# A nanobody on the helical face of a Thalassospira stress responsive protein

The surface this nanobody covered on the stress responsive protein from Thalassospira was mostly helical, with acidic side chains scattered among leucines and a tryptophan. It extended onto a few strand residues and a short glycine loop. Every structure and binding outcome described here was computed, and none was measured.

Target sequence: MIRHVVLLQFSGVTKPDDIKDVLGAIKANAVATPGMVGFAGGKNLQGGGLNQGFTHCYTLDFVDAKARDAYLDRLDNDETCWRLSDMTVGGLGGILSMNIDVTDITSSE

Starting nanobody: QVQLQESGGGLVQAGGSLRLSCAASGSVHRNAAMGWYRQAPGKQREFVAISYREITSYAGSVKGRFTISRDNAKNTVYLQMNSLEPEDTAVYYCNVRPLFREYWGQGTQVTVSA

Predicted complex (target, then binder):
């Protein structure tokens, strides 16, 4: 199972309704993708310097890398999803993404 | 799925010029980052130039000699290389970065003879 994790630095001038619109489009593309098995997200509750400026996070779970790639191809072709880079501090610089193969890293097996 | 094809490499004498092109298959969004990297034999791949929105940036070793440009209507990024030196000899790679993906070309050889 592949977990796609996204951390976002929305600018202070970004309106909450615009955030909802863009994250809504991201979720809609995820729901339309065969092999997507979970979506969760929300506002960062961590204050102060420990949040490093990241205001929001979302995660997507995919059965495999092929499903994850199909989802990312949908996003690259969705103009509403591209608005994300207009709303973050430094554009693409305000987006941090990670893709992990979900495993128990405490296992020696 | 984006595929990248570089062209314009070759053999040139020192002081000469080359223009590299990298055409992307299908549409590349105007806000995707497009750029160039290079790798000389026995060295690590190094940054050369990037075009992102209204910003261009260059490695210090090529600033003033190389110019990056892009044509979003053609999904193509260019690298104009002037005043070439033997130290510019490398395989040059195109790089395209949409929101969450990264694509690399197969590379084009540039050889600058003394």
């Amino acid at each position: 199972m592949i977990r796609h994790v996204v951390l976002l630095q929305f600018s202070g001038v970004t309106k909450p309704d615009d955030i909802k619109d863009v994250l809504g489009a991201i979720k809609a593309n995820a729901v339309a993708t065969p092999g997507m098995v979970g979506f969760a997200g929300g506002k960062n509750l961590q204050g102060g310097g420990l949040n490093q400026g990241f205001t929001h996070c979302y995660t997507l779970d995919f059965v495999d890398a092929k499903a994850r790639d199909a989802y990312l191809d949908r996003l690259d072709n969705d103009e509403t999803c591209w608005r994300l880079s207009d709303m973050t501090v430094g554009g693409l610089g305000g987006i941090l993404s990670m893709n992990i193969d979900v495993t128990d890293i405490t296992s020696s097996e | 799925q984006v595929q990248l094809q570089e062209s314009g490499g070759g053999l040139v004498q020192a002081g000469g010029s080359l223009r590299l092109s990298c055409a992307a298959s299908g549409s590349v969004h105007r806000n995707a980052a497009m750029g160039w990297y290079r790798q000389a034999p026995g060295k690590q791949r190094e940054f050369v130039a990037i075009s992102y929105r209204e910003i261009t940036s260059y490695a210090g070793s090529v600033k003033g000699r190389f110019t990056i440009s892009r044509d979003n209507a053609k999904n193509t990024v260019y690298l104009q290389m002037n005043s070439l030196e033997p130290e510019d000899t490398a395989v040059y790679y195109c790089n395209v970065r949409p929101l969450f993906r990264e694509y690399w070309g197969q590379g084009t050889q540039v050889t600058v003879s003394a």

Residues are numbered sequentially along each chain, without an antibody numbering scheme.

In the starting model, H29, R30 and N31 of the binder's CDR1 lay against the target's E79 and W82. In CDR2, Y52 met the target's L92, and R53 reached S85 and D86. CDR3 placed P98 and L99 against the target's W82, F100 between helix and strands, and R101 beside D73. Each candidate was built on the best design so far, the baseline, and compared with it. All mutations were in the binder.

## CDR2 and CDR3 around the target's L92 and W82

With R97D, binding was predicted to be much poorer. R97, in CDR3, had only grazed the target's L92, yet the aspartate candidate could not be placed reliably on the target. So light a contact does not explain the loss, although exchanging a positive charge for a negative one near an acidic surface may have mattered. The starting design remained the baseline.

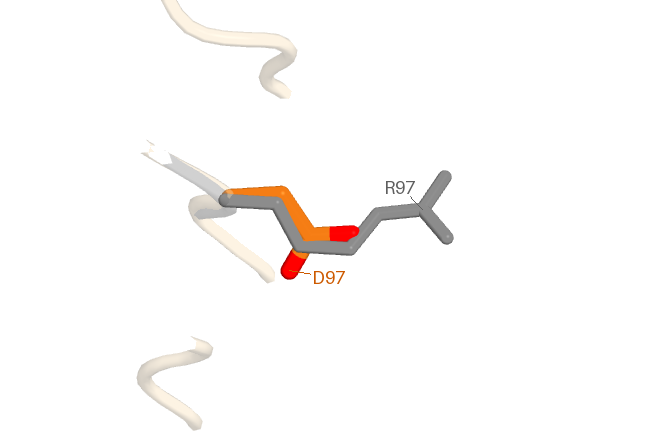
R97D, with no target residue near enough to draw; close-ups show the old side chain in gray, the new one in orange and target residues in blue. In every panel, a dashed line is a polar contact in that particular model; the text goes by what most predictions agree on, which may be fewer bonds.

For Y52L, the computed verdict was essentially no change. The tyrosine had rested against the target's L92 and hydrogen bonded to its backbone. Leucine made no lasting contact, and the binder's R53 also lost its bond to the backbone of S85. These interactions were apparently dispensable in the starting design, but with nothing gained, Y52 stayed.

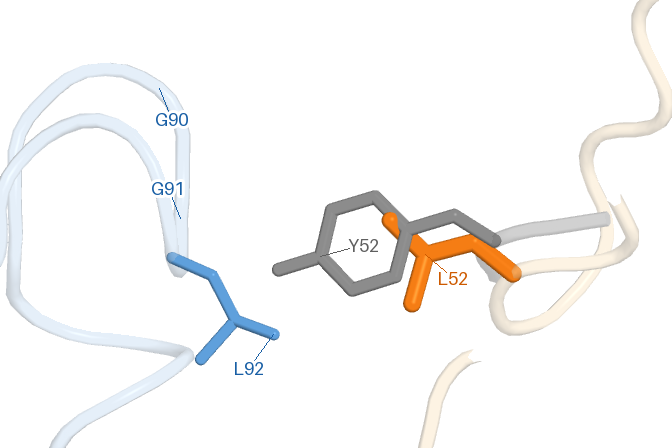
Y52L beside the target's G90, G91 and L92.

Once P98F was introduced, the predicted interaction strengthened greatly. Phenylalanine touched the same target residues as proline, D76 and W82, but a broad aromatic ring plausibly covered the tryptophan better. Its CDR3 neighbours adjusted too: R101 gained a salt bridge to D76, and F100 exchanged its contact with S97 for one with L84. Removing proline's backbone restraint may have allowed this. The candidate became the baseline.

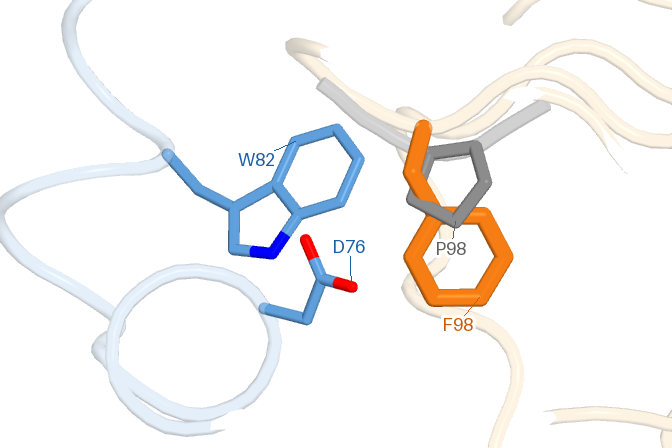
P98F with the target's D76 and W82.

Next came L99N/R101L, and relative to the baseline, modelled binding deteriorated sharply. L99 had sat against the target's C81 and W82, while R101 lay along L72 and formed salt bridges with D73 and D76. The candidate had no dependable binding geometry and was dropped. It put a polar amide on a nonpolar patch and removed a charge from an acidic one, and either change could have been responsible.

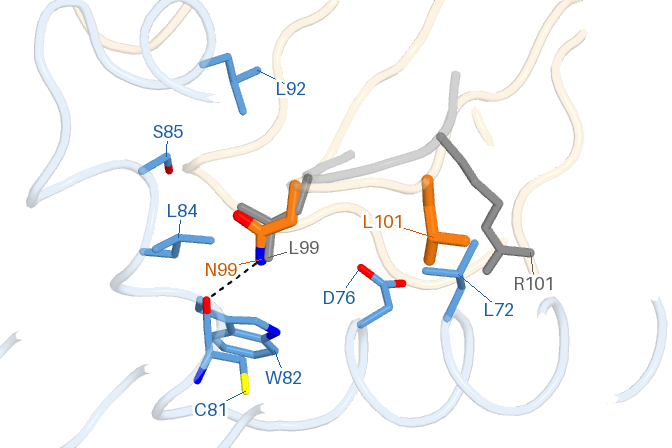
L99N/R101L among target residues including L72, D76, C81 and W82.

## The strand residues and the patch beside L92

Carrying I55S/F100V, the nanobody was predicted to be a stronger binder than the baseline. Position 55, in CDR2, had no persistent target contact before or after. F100 had touched the target's H4, V6, L72, L75, L84 and I95. The smaller valine kept H4 and V6, touched S97 and made a backbone hydrogen bond to it. A compact side chain may have let the loop approach the strand more closely, though a contribution from I55S could not be excluded. Both mutations were carried forward.

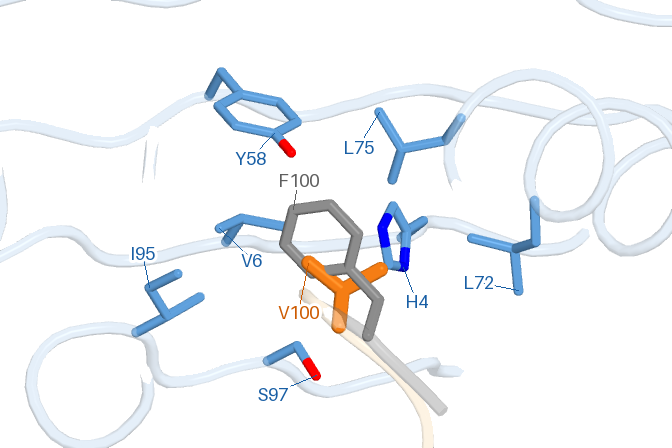
F100V among target residues including H4, V6, L75 and S97.

When Y52T/R97S was made, binding was expected to be far poorer. In the new baseline, R97 lay against the target's L92 and hydrogen bonded to the backbones of L92 and I95. Serine merely brushed L92, and threonine lost the tyrosine's contacts with G91 and L92. The backbone bonds from the binder's V100 to S97 and Q1 to D73 also went, and new bonds from N31 to S85 and Y103 to D76 did not compensate. Since Y52L had been tolerated earlier, R97S was the likelier cause. Neither mutation was kept.

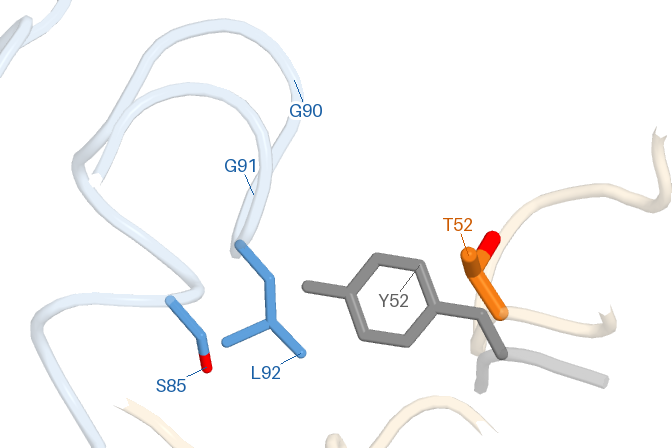
Y52T near the target's S85, G90, G91 and L92.

For L99K, the predicted verdict was severe impairment. The leucine had nestled against the target's C81 and W82, and with lysine no convincing complex emerged. A positive charge might seem to suit an acidic target, but this spot was nonpolar, and burying an amine there was probably costly. That reading also fitted the earlier candidate containing L99N. Leucine was retained.

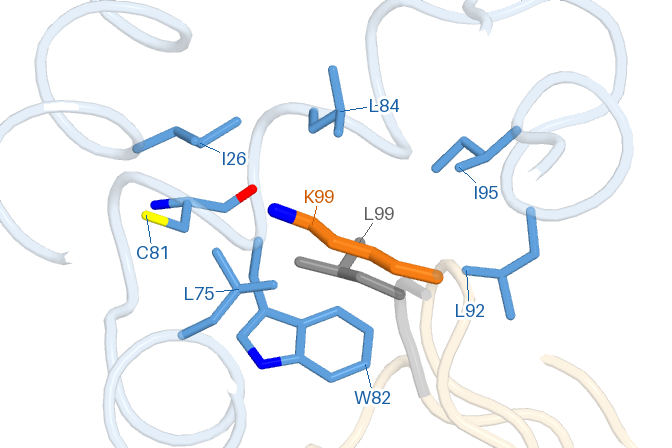
L99K laid onto the earlier design's pose, among target residues including L75, C81, W82 and L84.

Once Y52N/R97S was introduced, the modelled interaction weakened greatly. Asparagine, like threonine, did not hold the target's G91 or L92, and serine again gave up the arginine's bonds to the L92 and I95 backbones. This time the other contacts survived, which suggested that losing the grip around L92 was damaging enough. R97S was common to both candidates but was never tested alone. The baseline stood.

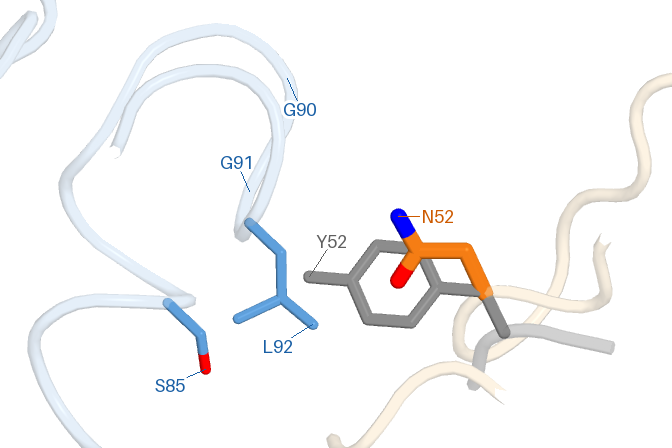
Y52N near the target's S85, G90, G91 and L92.

With R53N/V100Y, predicted binding deteriorated steeply against the baseline. Asparagine lost the arginine's hydrogen bonds to the target's S85 and its salt bridge to D86, leaving only a glancing contact. Tyrosine reached H4, V6, L72, L75 and I95 and hydrogen bonded to Y58, but gave up the backbone bond to S97. The binder's A32 also came against W82. A well-filled site at position 100 was thus not sufficient, although the blame could not be divided between the mutations. Both were discarded.

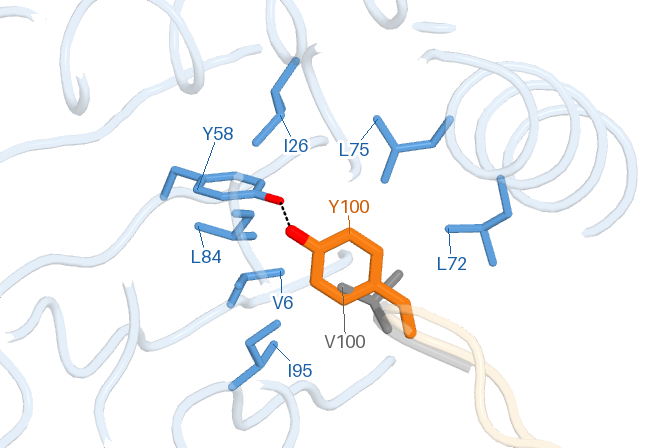
V100Y among target residues including V6, Y58, L72, L75 and I95.

## The aspartates along the helices

Carrying N31D/Y103Q, the nanobody was computed to be a stronger binder than the baseline. D31 kept the asparagine's contact with the target's W82, and the neighbouring A32 joined it there. However, D31 also brought a negative charge close to the target's D86, which would ordinarily be unfavourable. Y103 had only skimmed D76, and glutamine made no regular contact. The contacts did not clearly explain the gain or assign it to either mutation. Both entered the baseline.

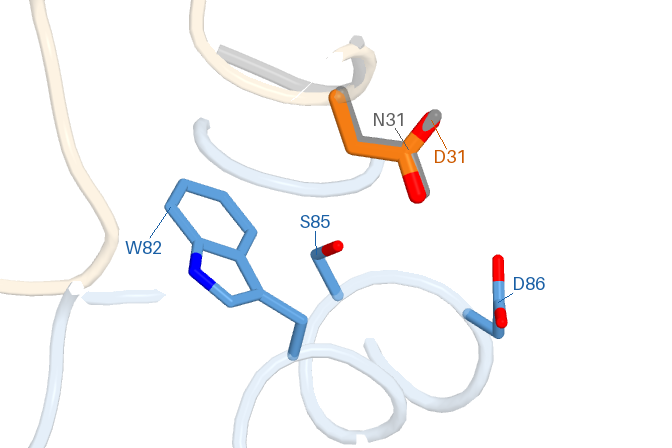
N31D with the target's W82, S85 and D86.

With R101A, binding was predicted to be much poorer. Alanine could neither lie along the target's L72 nor pair with D73 and D76, and the model no longer settled on a trustworthy complex. Together with the earlier candidate containing R101L, this suggested that the site needed both the length and the positive charge of arginine. R101 stayed.

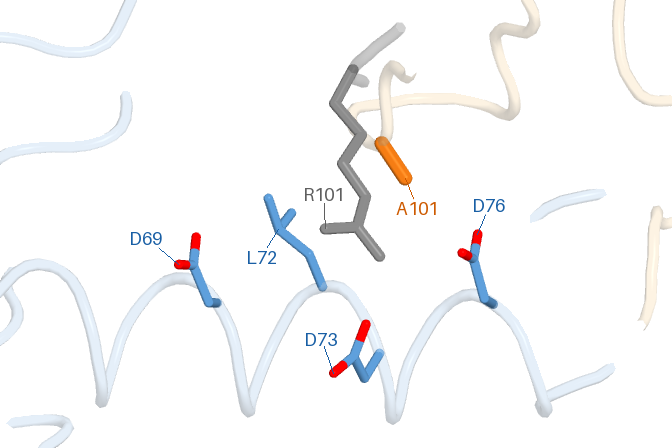
R101A facing the target's D69, L72, D73 and D76.

For R53Y, the computed verdict was a large impairment. Arginine had bonded to both the side chain and the backbone of the target's S85 and paired with D86. With tyrosine, the binder's placement became uncertain. Tyrosine, like the asparagine tried before, can donate a hydrogen bond but carries no positive charge, so the salt bridge was probably an important part of the loss. The baseline was unchanged.

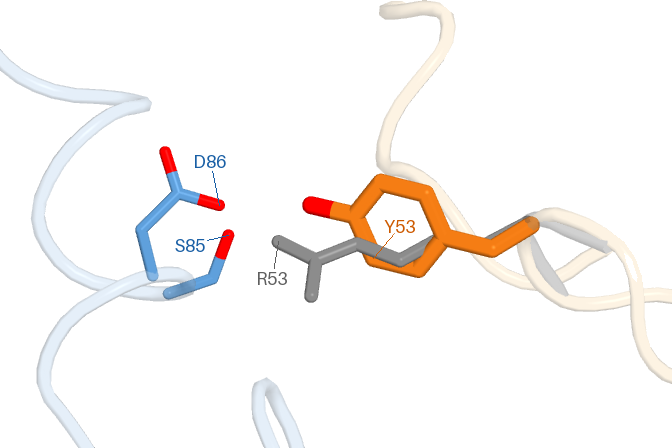
R53Y laid onto the earlier design's pose, beside the target's S85 and D86.

## The side chains surrounding the target's L92

Once A33W/R97L was introduced, the predicted interaction weakened drastically. A33, in CDR1, had been at the fringe of the target's L92, and R97 had bonded to the backbones of L92 and I95. No reliable arrangement was found for the candidate, and it was set aside. Leucine has no side-chain donor to replace those bonds, and tryptophan may have crowded the site as well.

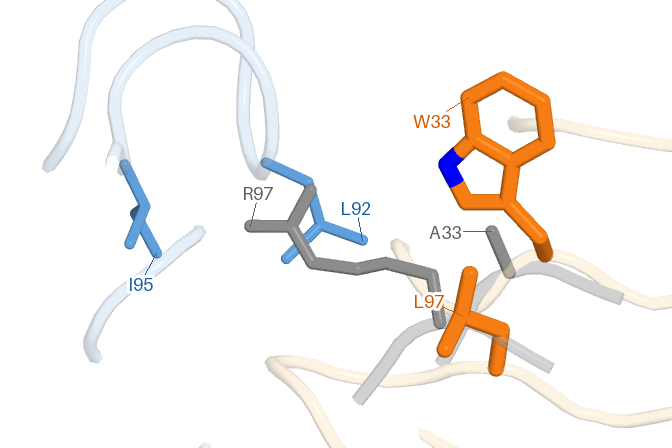
A33W/R97L next to the target's L92 and I95.

Next was R97Y/F98Y, and relative to the baseline, modelled binding fell a long way. The arginine had held the target's L92 and I95, and the phenylalanine had covered D76 and W82. This candidate also lacked a credible docked position and was not kept. The added hydroxyl at 98 could not be judged separately, because every candidate that replaced R97 had fared badly, whatever took its place.

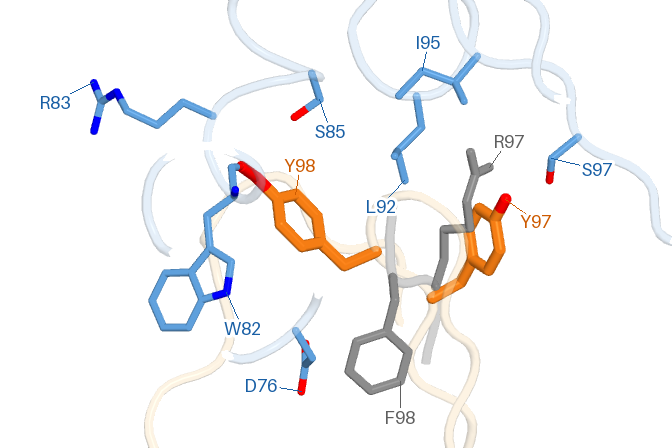
R97Y/F98Y among target residues including D76, W82, L92 and I95.

Carrying A33Y/Y52P, the nanobody was predicted to be a weaker binder than the baseline. Proline lost contact with the target, but Y33 took over the old role of Y52, lying against the target's L92 and hydrogen bonding to its backbone. The binder's R53, however, lost its hydrogen bonds to S85. Proline may have distorted CDR2, with the new tyrosine perhaps limiting the damage. Neither mutation went forward.

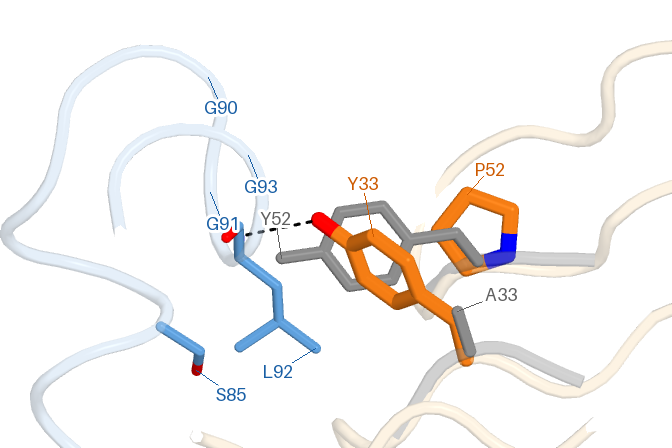
A33Y/Y52P near target residues including S85, G91 and L92.

## The rim formed by the target's E79, W82 and D86

When H29E was made, binding was expected to be far poorer. The histidine, in CDR1, had hydrogen bonded to the target's E79 and lain against E79 and W82. Glutamate held neither, plausibly because E79 repelled it. The surrounding contacts rearranged: the binder's D31 and A32 left W82, R30 moved onto it, and D31 bonded to S85. Farther away, Q1 lost its bond to D73 and V100 came against S97. H29 was retained.

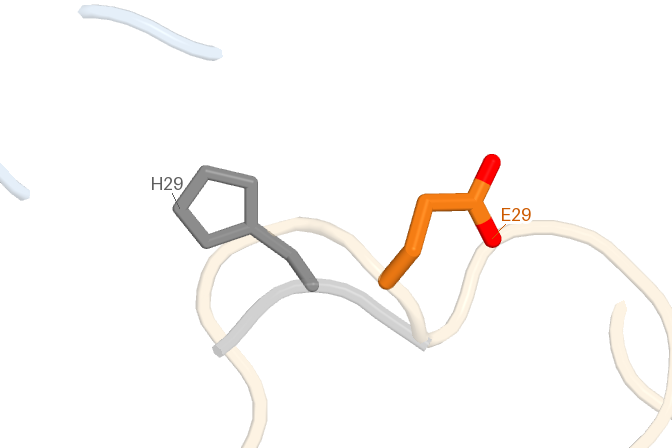
H29E, with the old binder laid onto the new pose and no target residue near enough to draw.

For H29F/Y52S, the predicted verdict was a major impairment. Phenylalanine preserved the ring contacts with the target's E79 and W82 but could not hydrogen bond to E79. Serine lost L92, and the binder's R53 again let go of S85, while D31 was no longer close to D86. Histidine's polar ring may matter in its own right, but the CDR2 losses could equally explain the result. The baseline stayed as it was.

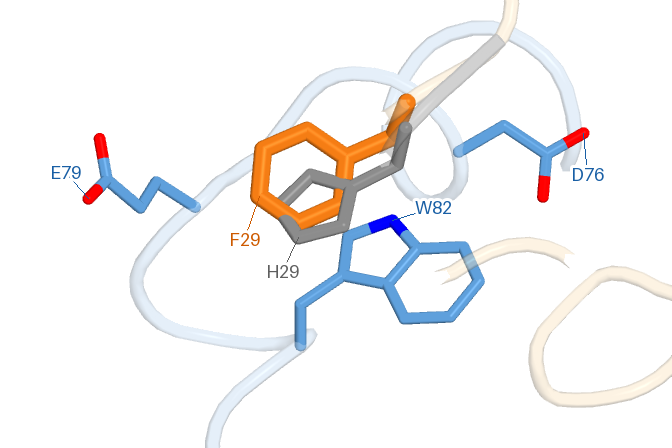
H29F with the target's D76, E79 and W82.

Once Y52K/R53L was introduced, the modelled interaction weakened severely. The pair removed both the tyrosine on the target's L92 and the arginine on S85 and D86, and no well-defined complex resulted. A lysine one position along evidently did not stand in for R53, suggesting that the placement of the charge mattered. The candidate was dropped.

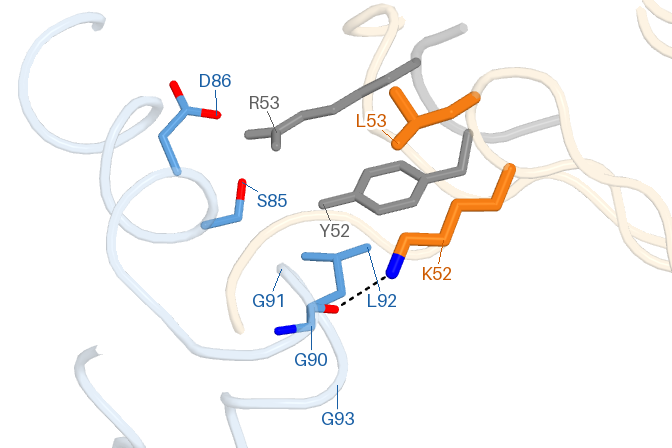
Y52K/R53L near target residues including S85, D86, G91 and L92.

## The interface as a whole

The best design carried N31D/I55S/P98F/F100V/Y103Q. It was predicted to bind far better than the starting nanobody, and its interface was modelled with confidence.

Final nanobody: QVQLQESGGGLVQAGGSLRLSCAASGSVHRDAAMGWYRQAPGKQREFVAISYRESTSYAGSVKGRFTISRDNAKNTVYLQMNSLEPEDTAVYYCNVRFLVREQWGQGTQVTVSA

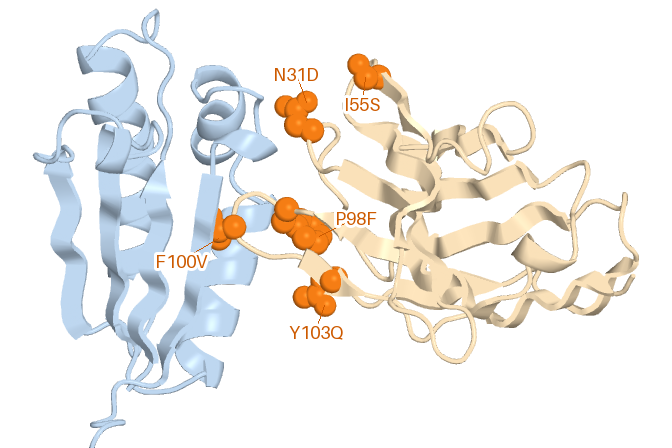
The final complex, with the target in pale blue, the binder in pale orange and the side chains that differ from the start as orange spheres.

The predictions favoured a nonpolar centre in CDR3, with phenylalanine at 98 against the target's W82 and leucine at 99 against L75, C81 and W82. At 100, a compact valine with a backbone bond to the target's S97 was compatible with better predicted binding, although it arrived together with I55S, just as N31D arrived with Y103Q.

Around that centre, they favoured arginines in specific places: 101 for the target's D73 and D76, 53 for S85 and D86, and 97 for the backbones of L92 and I95. Histidine at 29 suited E79 and W82, with R30 pairing with E79 throughout the starting and final models. Tyrosine at 52 was a reasonable choice for L92, though leucine was tolerated in the starting design.

The predictions argued against replacing the arginines at 53, 97 or 101, against a charged or polar side chain at 99, and against an acid at 29 or 97. Aspartate was accepted at 31, so on this acidic surface the cost of a negative charge appeared to depend on exactly where it sat.